Designing a nanobody against MraZ

The target is MraZ, a bacterial transcriptional regulator, here from a candidate phylum. Its binding site combines a helical face with neighbouring strands and loops.

Target sequence: MFGGTYHHNLDAKGRLNIPAQLRKMISAQANNQLWITRGLKDGCLFVYPNDNWLRKMEELNALPRTEENRNAIRIFSAESFPVEIDSQGRIIVPAQFQKQANLSKEVVIAGVMDKIELWNPSAYEKFLGDNSDNYQELVKQL

Starting nanobody sequence: EVQLVESGGGVVQPGGSLRLSCVASRIPVSELFNAWYRQTPGNQRDWLATITLTGFTMYADSVKGRFTVSRDNAKNTVYLQMNSLRPEDTALYYCRDLIDNYWGQGTLVTVSS

Here is the predicted structure of the unmutated complex.
């Protein structure tokens, strides 16, 4: 289970340090393999450890077997790209994903349950601002 | 209904090679998001390799450099080429479709002298 918000920079080769606090939560069963895919919002990417990604596929397959669901699973699968964590705890973010998420230097790295999210900083700030009232209402119920 | 049938298992000496086949029916292999697993008695199935819809491959650390997954669209088959086999590679090997979550019945590989 991932949590917390961190900030790191992409280097000239598109490498991004994964915070040690998040790396220690990655199971050995992931074999240092991750999947990058589009996030739900502009400026966001999802990063799943391989074992979590395989479990996500199982969860998606438990949905009703409609054409819409099968096509969505196919799109999710086709838009997922494998990456490895190197011996120094870094991943290479493919150039297409850097472009899609508008990542150029500073990246917000958020742990969100079964995945890591990579954000453009301005997009992250906007997301937090747009959802502040919803969060306040939820916190009242805690 | 998608069906996956593995074949090519058998007995091989350490250092030897085997090629496993997974023949898909009712689906083009180009639409098959394949993963290979193996299972030893009393243990869970271990992920070994994946080939994506776009042809990227991933491997577990235990098999990287020795095993290769590939696809042959003309024969509608996914292959697992296993080289430099070791006694610890002895297991039941499964082909899986990640999109529709179908599993083959498995093919047995035994590595012994």
């Amino acid at each position: 289970m991932f949590g917390g918000t961190y900030h790191h920079n992409l280097d000239a080769k598109g490498r991004l340090n994964i915070p040690a606090q998040l790396r220690k939560m990655i199971s050995a069963q992931a074999n240092n393999q991750l999947w990058i895919t589009r996030g739900l919002k502009d400026g966001c990417l999802f990063v799943y450890p391989n074992d979590n990604w395989l479990r996500k596929m199982e969860e998606l397959n438990a949905l009703p077997r409609t054409e819409e669901n099968r096509n969505a699973i196919r799109i999710f699968s086709a838009e997922s790209f494998p990456v490895e964590i190197d011996s120094q705890g870094r991943i290479i973010v493919p150039a297409q994903f850097q472009k899609q998420a508008n990542l150029s230097k500073e990246v917000v790295i958020a742990g969100v349950m079964d995945k890591i999210e990579l954000w453009n900083p301005s997009a992250y700030e906007k997301f937090l601002g747009d959802n502040s009232d919803n969060y306040q209402e939820l916190v009242k119920q805690l | 209904e998608v069906q996956l049938v593995e074949s090519g298992g058998g007995v091989v000496q350490p250092g030897g090679s085997l090629r496993l086949s997974c023949v898909a029916s009712r689906i083009p292999v180009s639409e098959l998001f394949n993963a290979w697993y193996r299972q030893t008695p009393g243990n869970q199935r271990d992920w070994l390799a994946t080939i994506t819809l776009t042809g990227f491959t991933m491997y577990a650390d235990s098999v990287k450099g020795r095993f290769t997954v590939s696809r042959d669209n003309a024969k509608n088959t996914v292959y697992l080429q296993m080289n430099s086999l070791r006694p610890e590679d002895t297991a039941l090997y499964y082909c899986r479709d990640l999109i529709d979550n179908y599993w083959g019945q498995g093919t047995l590989v035994t590595v012994s002298s």

Numbering is sequential along each chain rather than following an antibody scheme. All structures and outcomes here are computed predictions, not measurements. Each variant changes the binder and is compared with the reference, the best design so far.

We begin with Leu98→Asp in CDR3, where leucine rests against target Trp53 and Leu54 and its backbone hydrogen-bonds to target Asn61. Under this change, predicted binding is far worse. No reliable bound arrangement emerges, probably because a charge is costly to bury against this hydrophobic patch.

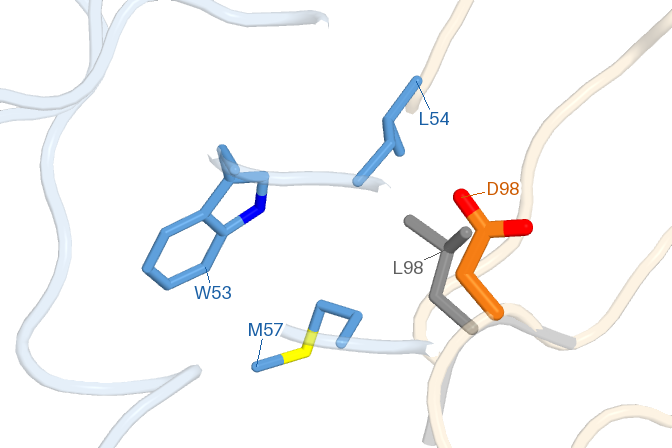
Leu98→Asp beside target Trp53, Leu54 and Met57, with the old side chain gray, the new one orange and target residues blue. Dashes in these pictures mark polar contacts in a single prediction; only those that persist from model to model count as bonds in the text.

Thr50→Val alters a CDR2 residue lying against target Trp35. If it is introduced, binding is expected to stay about the same, and the reference stands. Valine has a similar shape and keeps the contact, suggesting that the hydroxyl is dispensable.

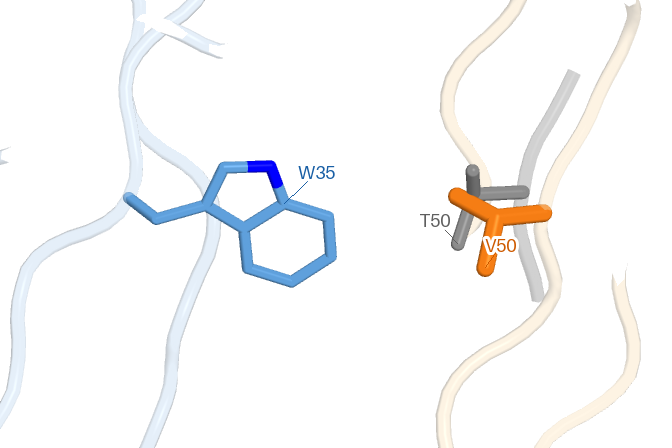
Thr50→Val beside target Trp35.

Leu98→Tyr replaces the same leucine that meets target Trp53, Leu54 and Asn61. With it, predicted binding improves, and this variant becomes the reference. Tyrosine keeps the backbone hydrogen bond and now lies against target Met57, while binder Arg96 gains a hydrogen bond to target Asn61. A large, uncharged ring plausibly suits this hydrophobic surface.

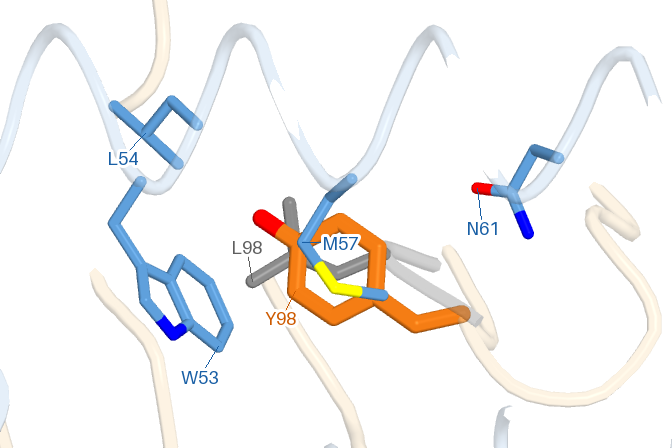
Leu98→Tyr beside target Trp53, Leu54, Met57 and Asn61.

Ile99→Gly removes a CDR3 side chain that leans on target Arg70 and Arg74. Under this change, modelled binding is much worse. Glycine only grazes the target, and binder Arg96 loses its hydrogen bond. Isoleucine probably covers the nonpolar stems of the arginines and steadies the loop.

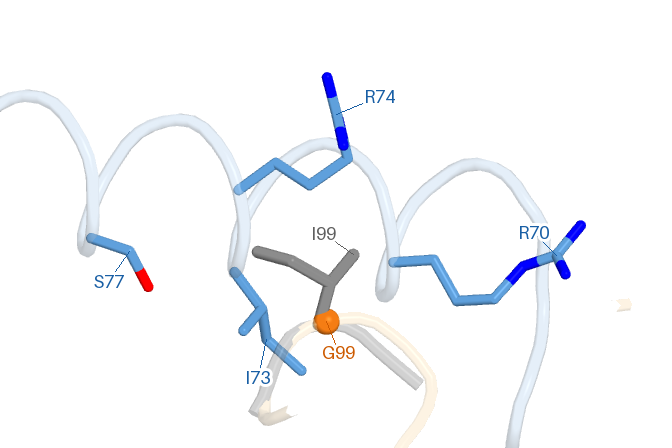
Ile99→Gly beside target Arg70, Ile73, Arg74 and Ser77.

Phe33→Trp in CDR1 comes together with Leu53→Ile in CDR2. The phenylalanine touches target Trp53 and Ser77, and the leucine touches target Ala78. If both are introduced, binding is predicted to weaken. Tryptophan adds target Met57 and Phe76, while isoleucine shifts to target Arg74 and Ser77. More contact need not mean a better fit, though neither change can be blamed alone.

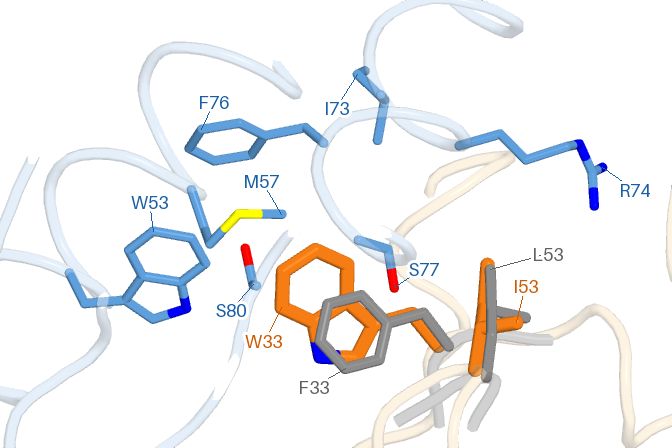
Phe33→Trp and Leu53→Ile near target Trp53, Met57, Arg74, Phe76 and Ser77.

Arg96→His changes a CDR3 residue that forms a salt bridge with target Glu58 and a hydrogen bond with target Asn61. With it, predicted binding weakens sharply. Histidine makes no lasting contact, probably because it is too short and mostly uncharged.

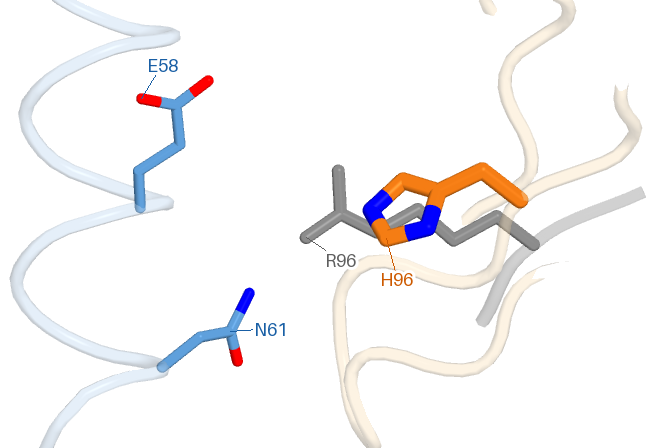
Arg96→His beside target Glu58 and Asn61.

Ile99→Trp replaces the isoleucine against target Arg70 and Arg74. Under this change, computed binding is far worse, and the complex cannot be modelled with confidence. Taken with glycine, this suggests a space that needs filling but cannot hold a double ring.

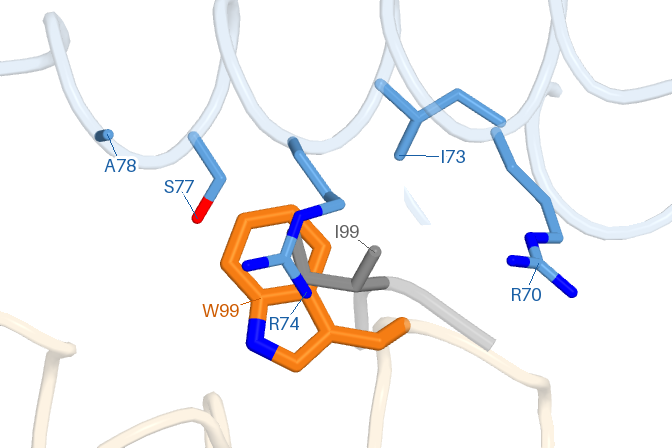
Ile99→Trp near target Arg70, Ile73, Arg74 and Ser77.

Thr52→Lys alters another CDR2 threonine resting on target Trp35. If it is introduced, binding is expected to weaken greatly. No dependable placement of the binder is found. A long, charged side chain may simply have no room here.

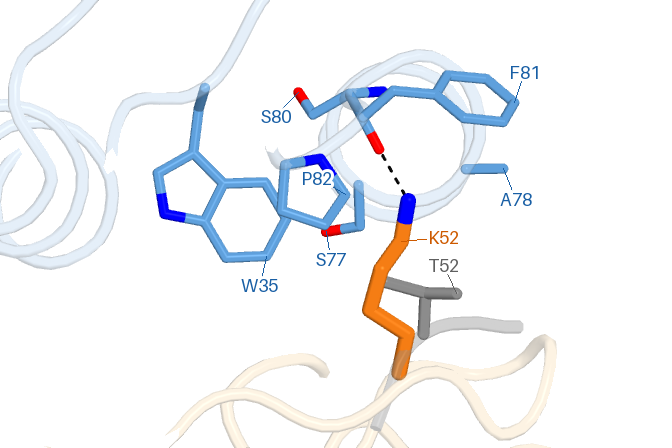
Thr52→Lys near target Trp35, Ser80, Phe81 and Pro82.

Phe33→Tyr adds a hydroxyl to the ring that touches target Trp53 and Ser77. With it, predicted binding weakens. Both contacts remain, so they do not explain the loss; the hydroxyl may be buried without a partner.

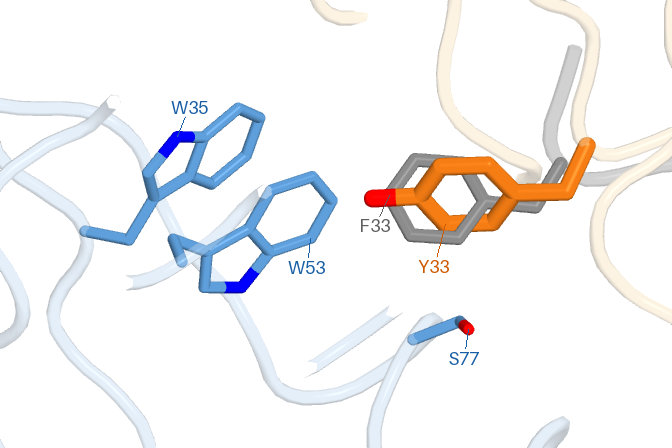
Phe33→Tyr beside target Trp35, Trp53 and Ser77.

Asp100→Glu lengthens a CDR3 residue that has a salt bridge to target Arg70 and a backbone hydrogen bond to target Arg65. Under this change, predicted binding is essentially unaffected, and aspartate stays. Glutamate loses the hydrogen bond but keeps the salt bridge, so charge may matter more than length.

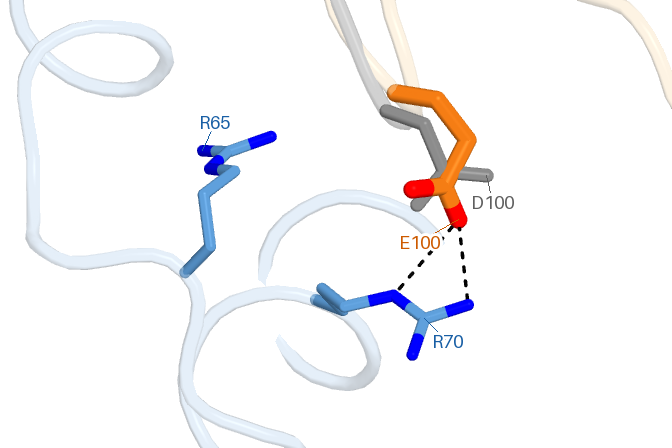
Asp100→Glu beside target Arg65 and Arg70.

Asn101→Met changes a CDR3 residue lying against target Asn61. If it is introduced, modelled binding falls steeply. Methionine additionally reaches target Met57 and Glu58, but binder Tyr98 moves from target Met57 to Leu54, and binder Arg96 loses its hydrogen bond. The longer side chain seems to displace its neighbours.

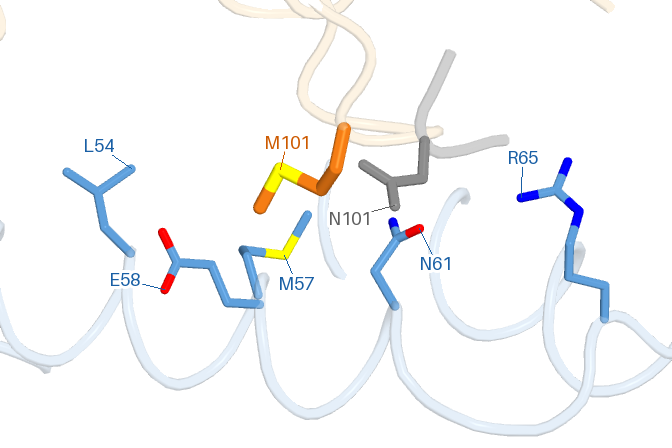
Asn101→Met near target Met57, Glu58 and Asn61.

Arg96→Lys keeps the positive charge of the residue that engages target Glu58 and Asn61. With it, predicted binding weakens. Lysine retains the hydrogen bond but not the salt bridge. Arginine's broad guanidinium group can probably serve both partners, where lysine serves one and histidine neither.

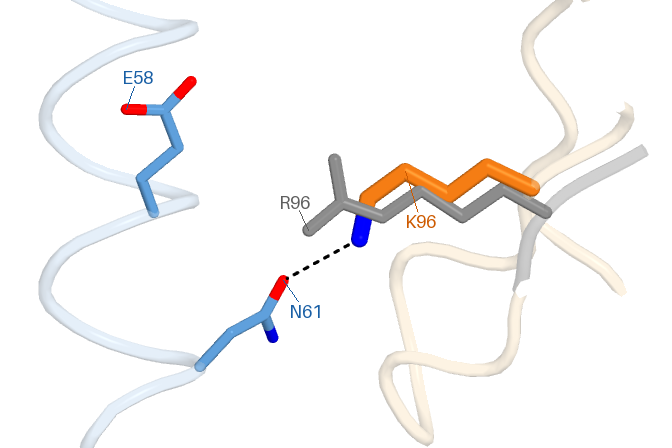
Arg96→Lys beside target Glu58 and Asn61.

Thr54→Gln alters a CDR2 residue with no persistent target contact. Under this change, predicted binding is better, and the variant becomes the reference. Glutamine hydrogen-bonds to the backbone of target Ala78, which its extra length probably brings within reach. The gain comes despite binder Glu31 losing its backbone hydrogen bond to target Arg74.

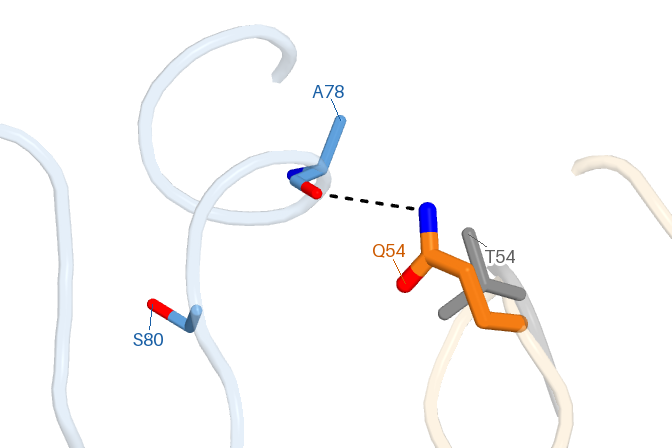
Thr54→Gln beside target Ala78 and Ser80.

Thr52→Phe puts a ring in place of the threonine on target Trp35. If it is introduced, binding is expected to be much weaker. Phenylalanine touches target Trp35 and Trp53, but binder Arg96, Tyr98 and Asp100 each lose a contact. Its bulk probably shifts the binder enough to disturb CDR3.

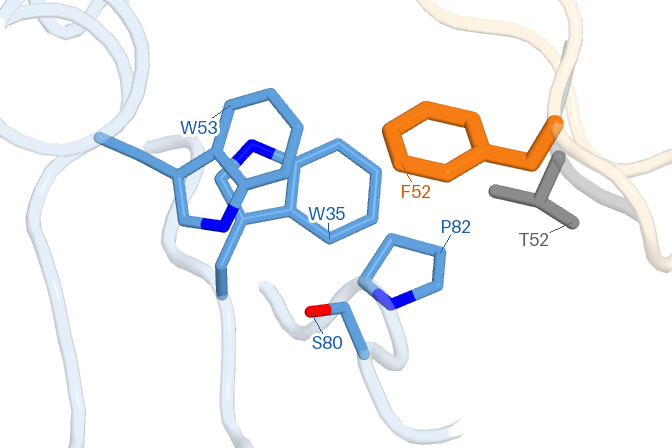
Thr52→Phe near target Trp35, Trp53 and Pro82.

Asn34→Leu in CDR1 is paired with Phe56→Asp in CDR2. The asparagine has no regular target contact, while the phenylalanine lies on target Phe81 and Pro82. With both changes, predicted binding improves, and they enter the reference. Leucine also stays clear of the target, and aspartate touches only Pro82. Binder Gln54 now meets target Phe81, and binder Glu31 regains its hydrogen bond. The loops may settle more favorably, but the credit cannot be divided between the changes.

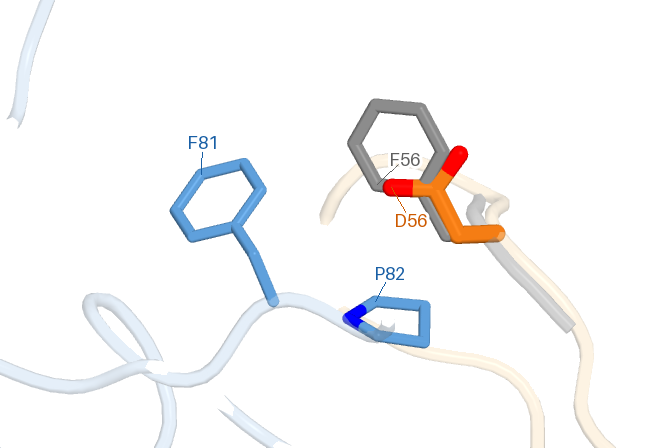
Phe56→Asp beside target Phe81 and Pro82.

Thr52→Leu replaces the threonine on target Trp35 with an aliphatic side chain. Under this change, computed binding is far worse. Leucine adds target Pro82, but binder Phe33 and Thr50 come away from target Trp35, and binder Tyr98 from target Trp53. Charged, aromatic and aliphatic replacements all fare badly, which points to size as the limit.

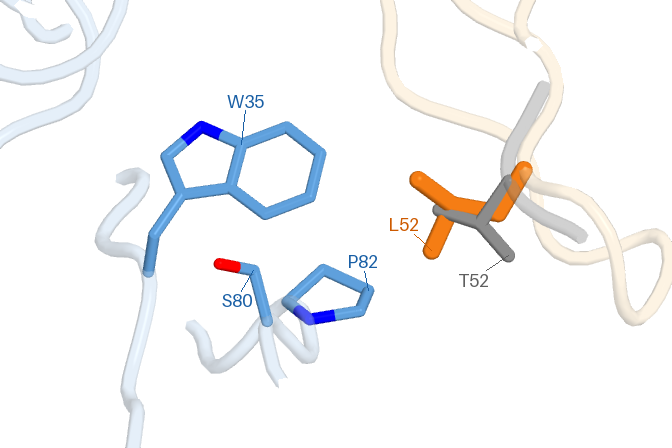
Thr52→Leu near target Trp35, Ser80 and Pro82.

Phe33→His changes a ring that now touches target Trp35, Trp53, Met57 and Ser77. If it is introduced, binding is predicted to weaken. Histidine keeps all but Met57. Like the tyrosine result, this suggests that the pocket prefers a wholly nonpolar ring.

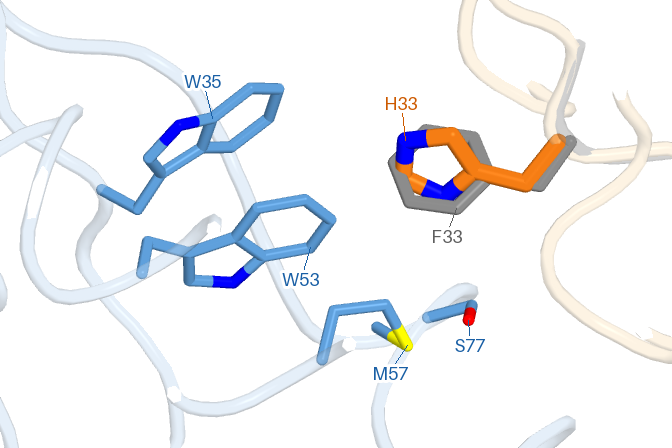
Phe33→His beside target Trp35, Trp53, Met57 and Ser77.

The best design overall carries Asn34→Leu, Thr54→Gln, Phe56→Asp and Leu98→Tyr. It is predicted to bind far better than the starting nanobody, and its interface is modelled with confidence.

Final nanobody sequence: EVQLVESGGGVVQPGGSLRLSCVASRIPVSELFLAWYRQTPGNQRDWLATITLQGDTMYADSVKGRFTVSRDNAKNTVYLQMNSLRPEDTALYYCRDYIDNYWGQGTLVTVSS

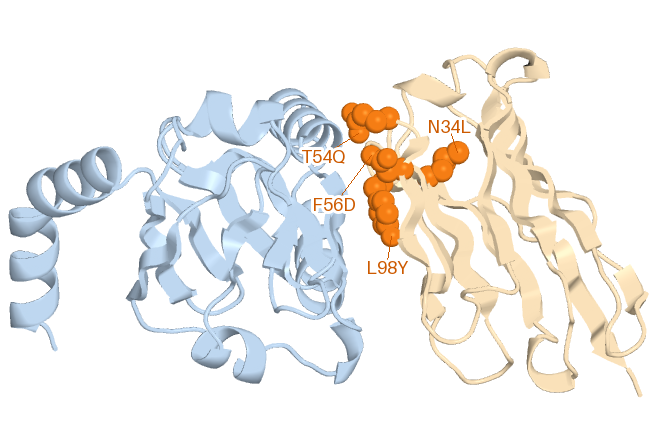
The final complex, with the target pale blue, the binder pale orange and side chains that differ from the start as orange spheres.

The predictions favor a closely fitted hydrophobic centre over target Trp35, Trp53 and Met57. The binder supplies it with phenylalanine at 33, tyrosine at 98 and small side chains at 50 and 52: threonine or valine at the first, threonine at the second. Binder position 99 is best served by a mid-sized hydrophobic residue, isoleucine, against target Arg74 and Ser77.

Around this centre, the predictions favor polar groups with matching reach. Binder Arg96 pairs with target Glu58 and Asn61, an acidic residue at binder position 100 meets target Arg70, and binder Gln54 reaches the backbone of target Ala78. Binder Leu34 and Asp56 are supported only as a pair.

The changes to avoid, by these predictions, are a larger side chain at binder position 52, a negative charge at 98, glycine or tryptophan at 99, a more polar ring at 33, lysine or histidine at 96, and methionine in place of the compact asparagine at 101. Added contacts appear most useful when they leave the neighbouring side chains well seated.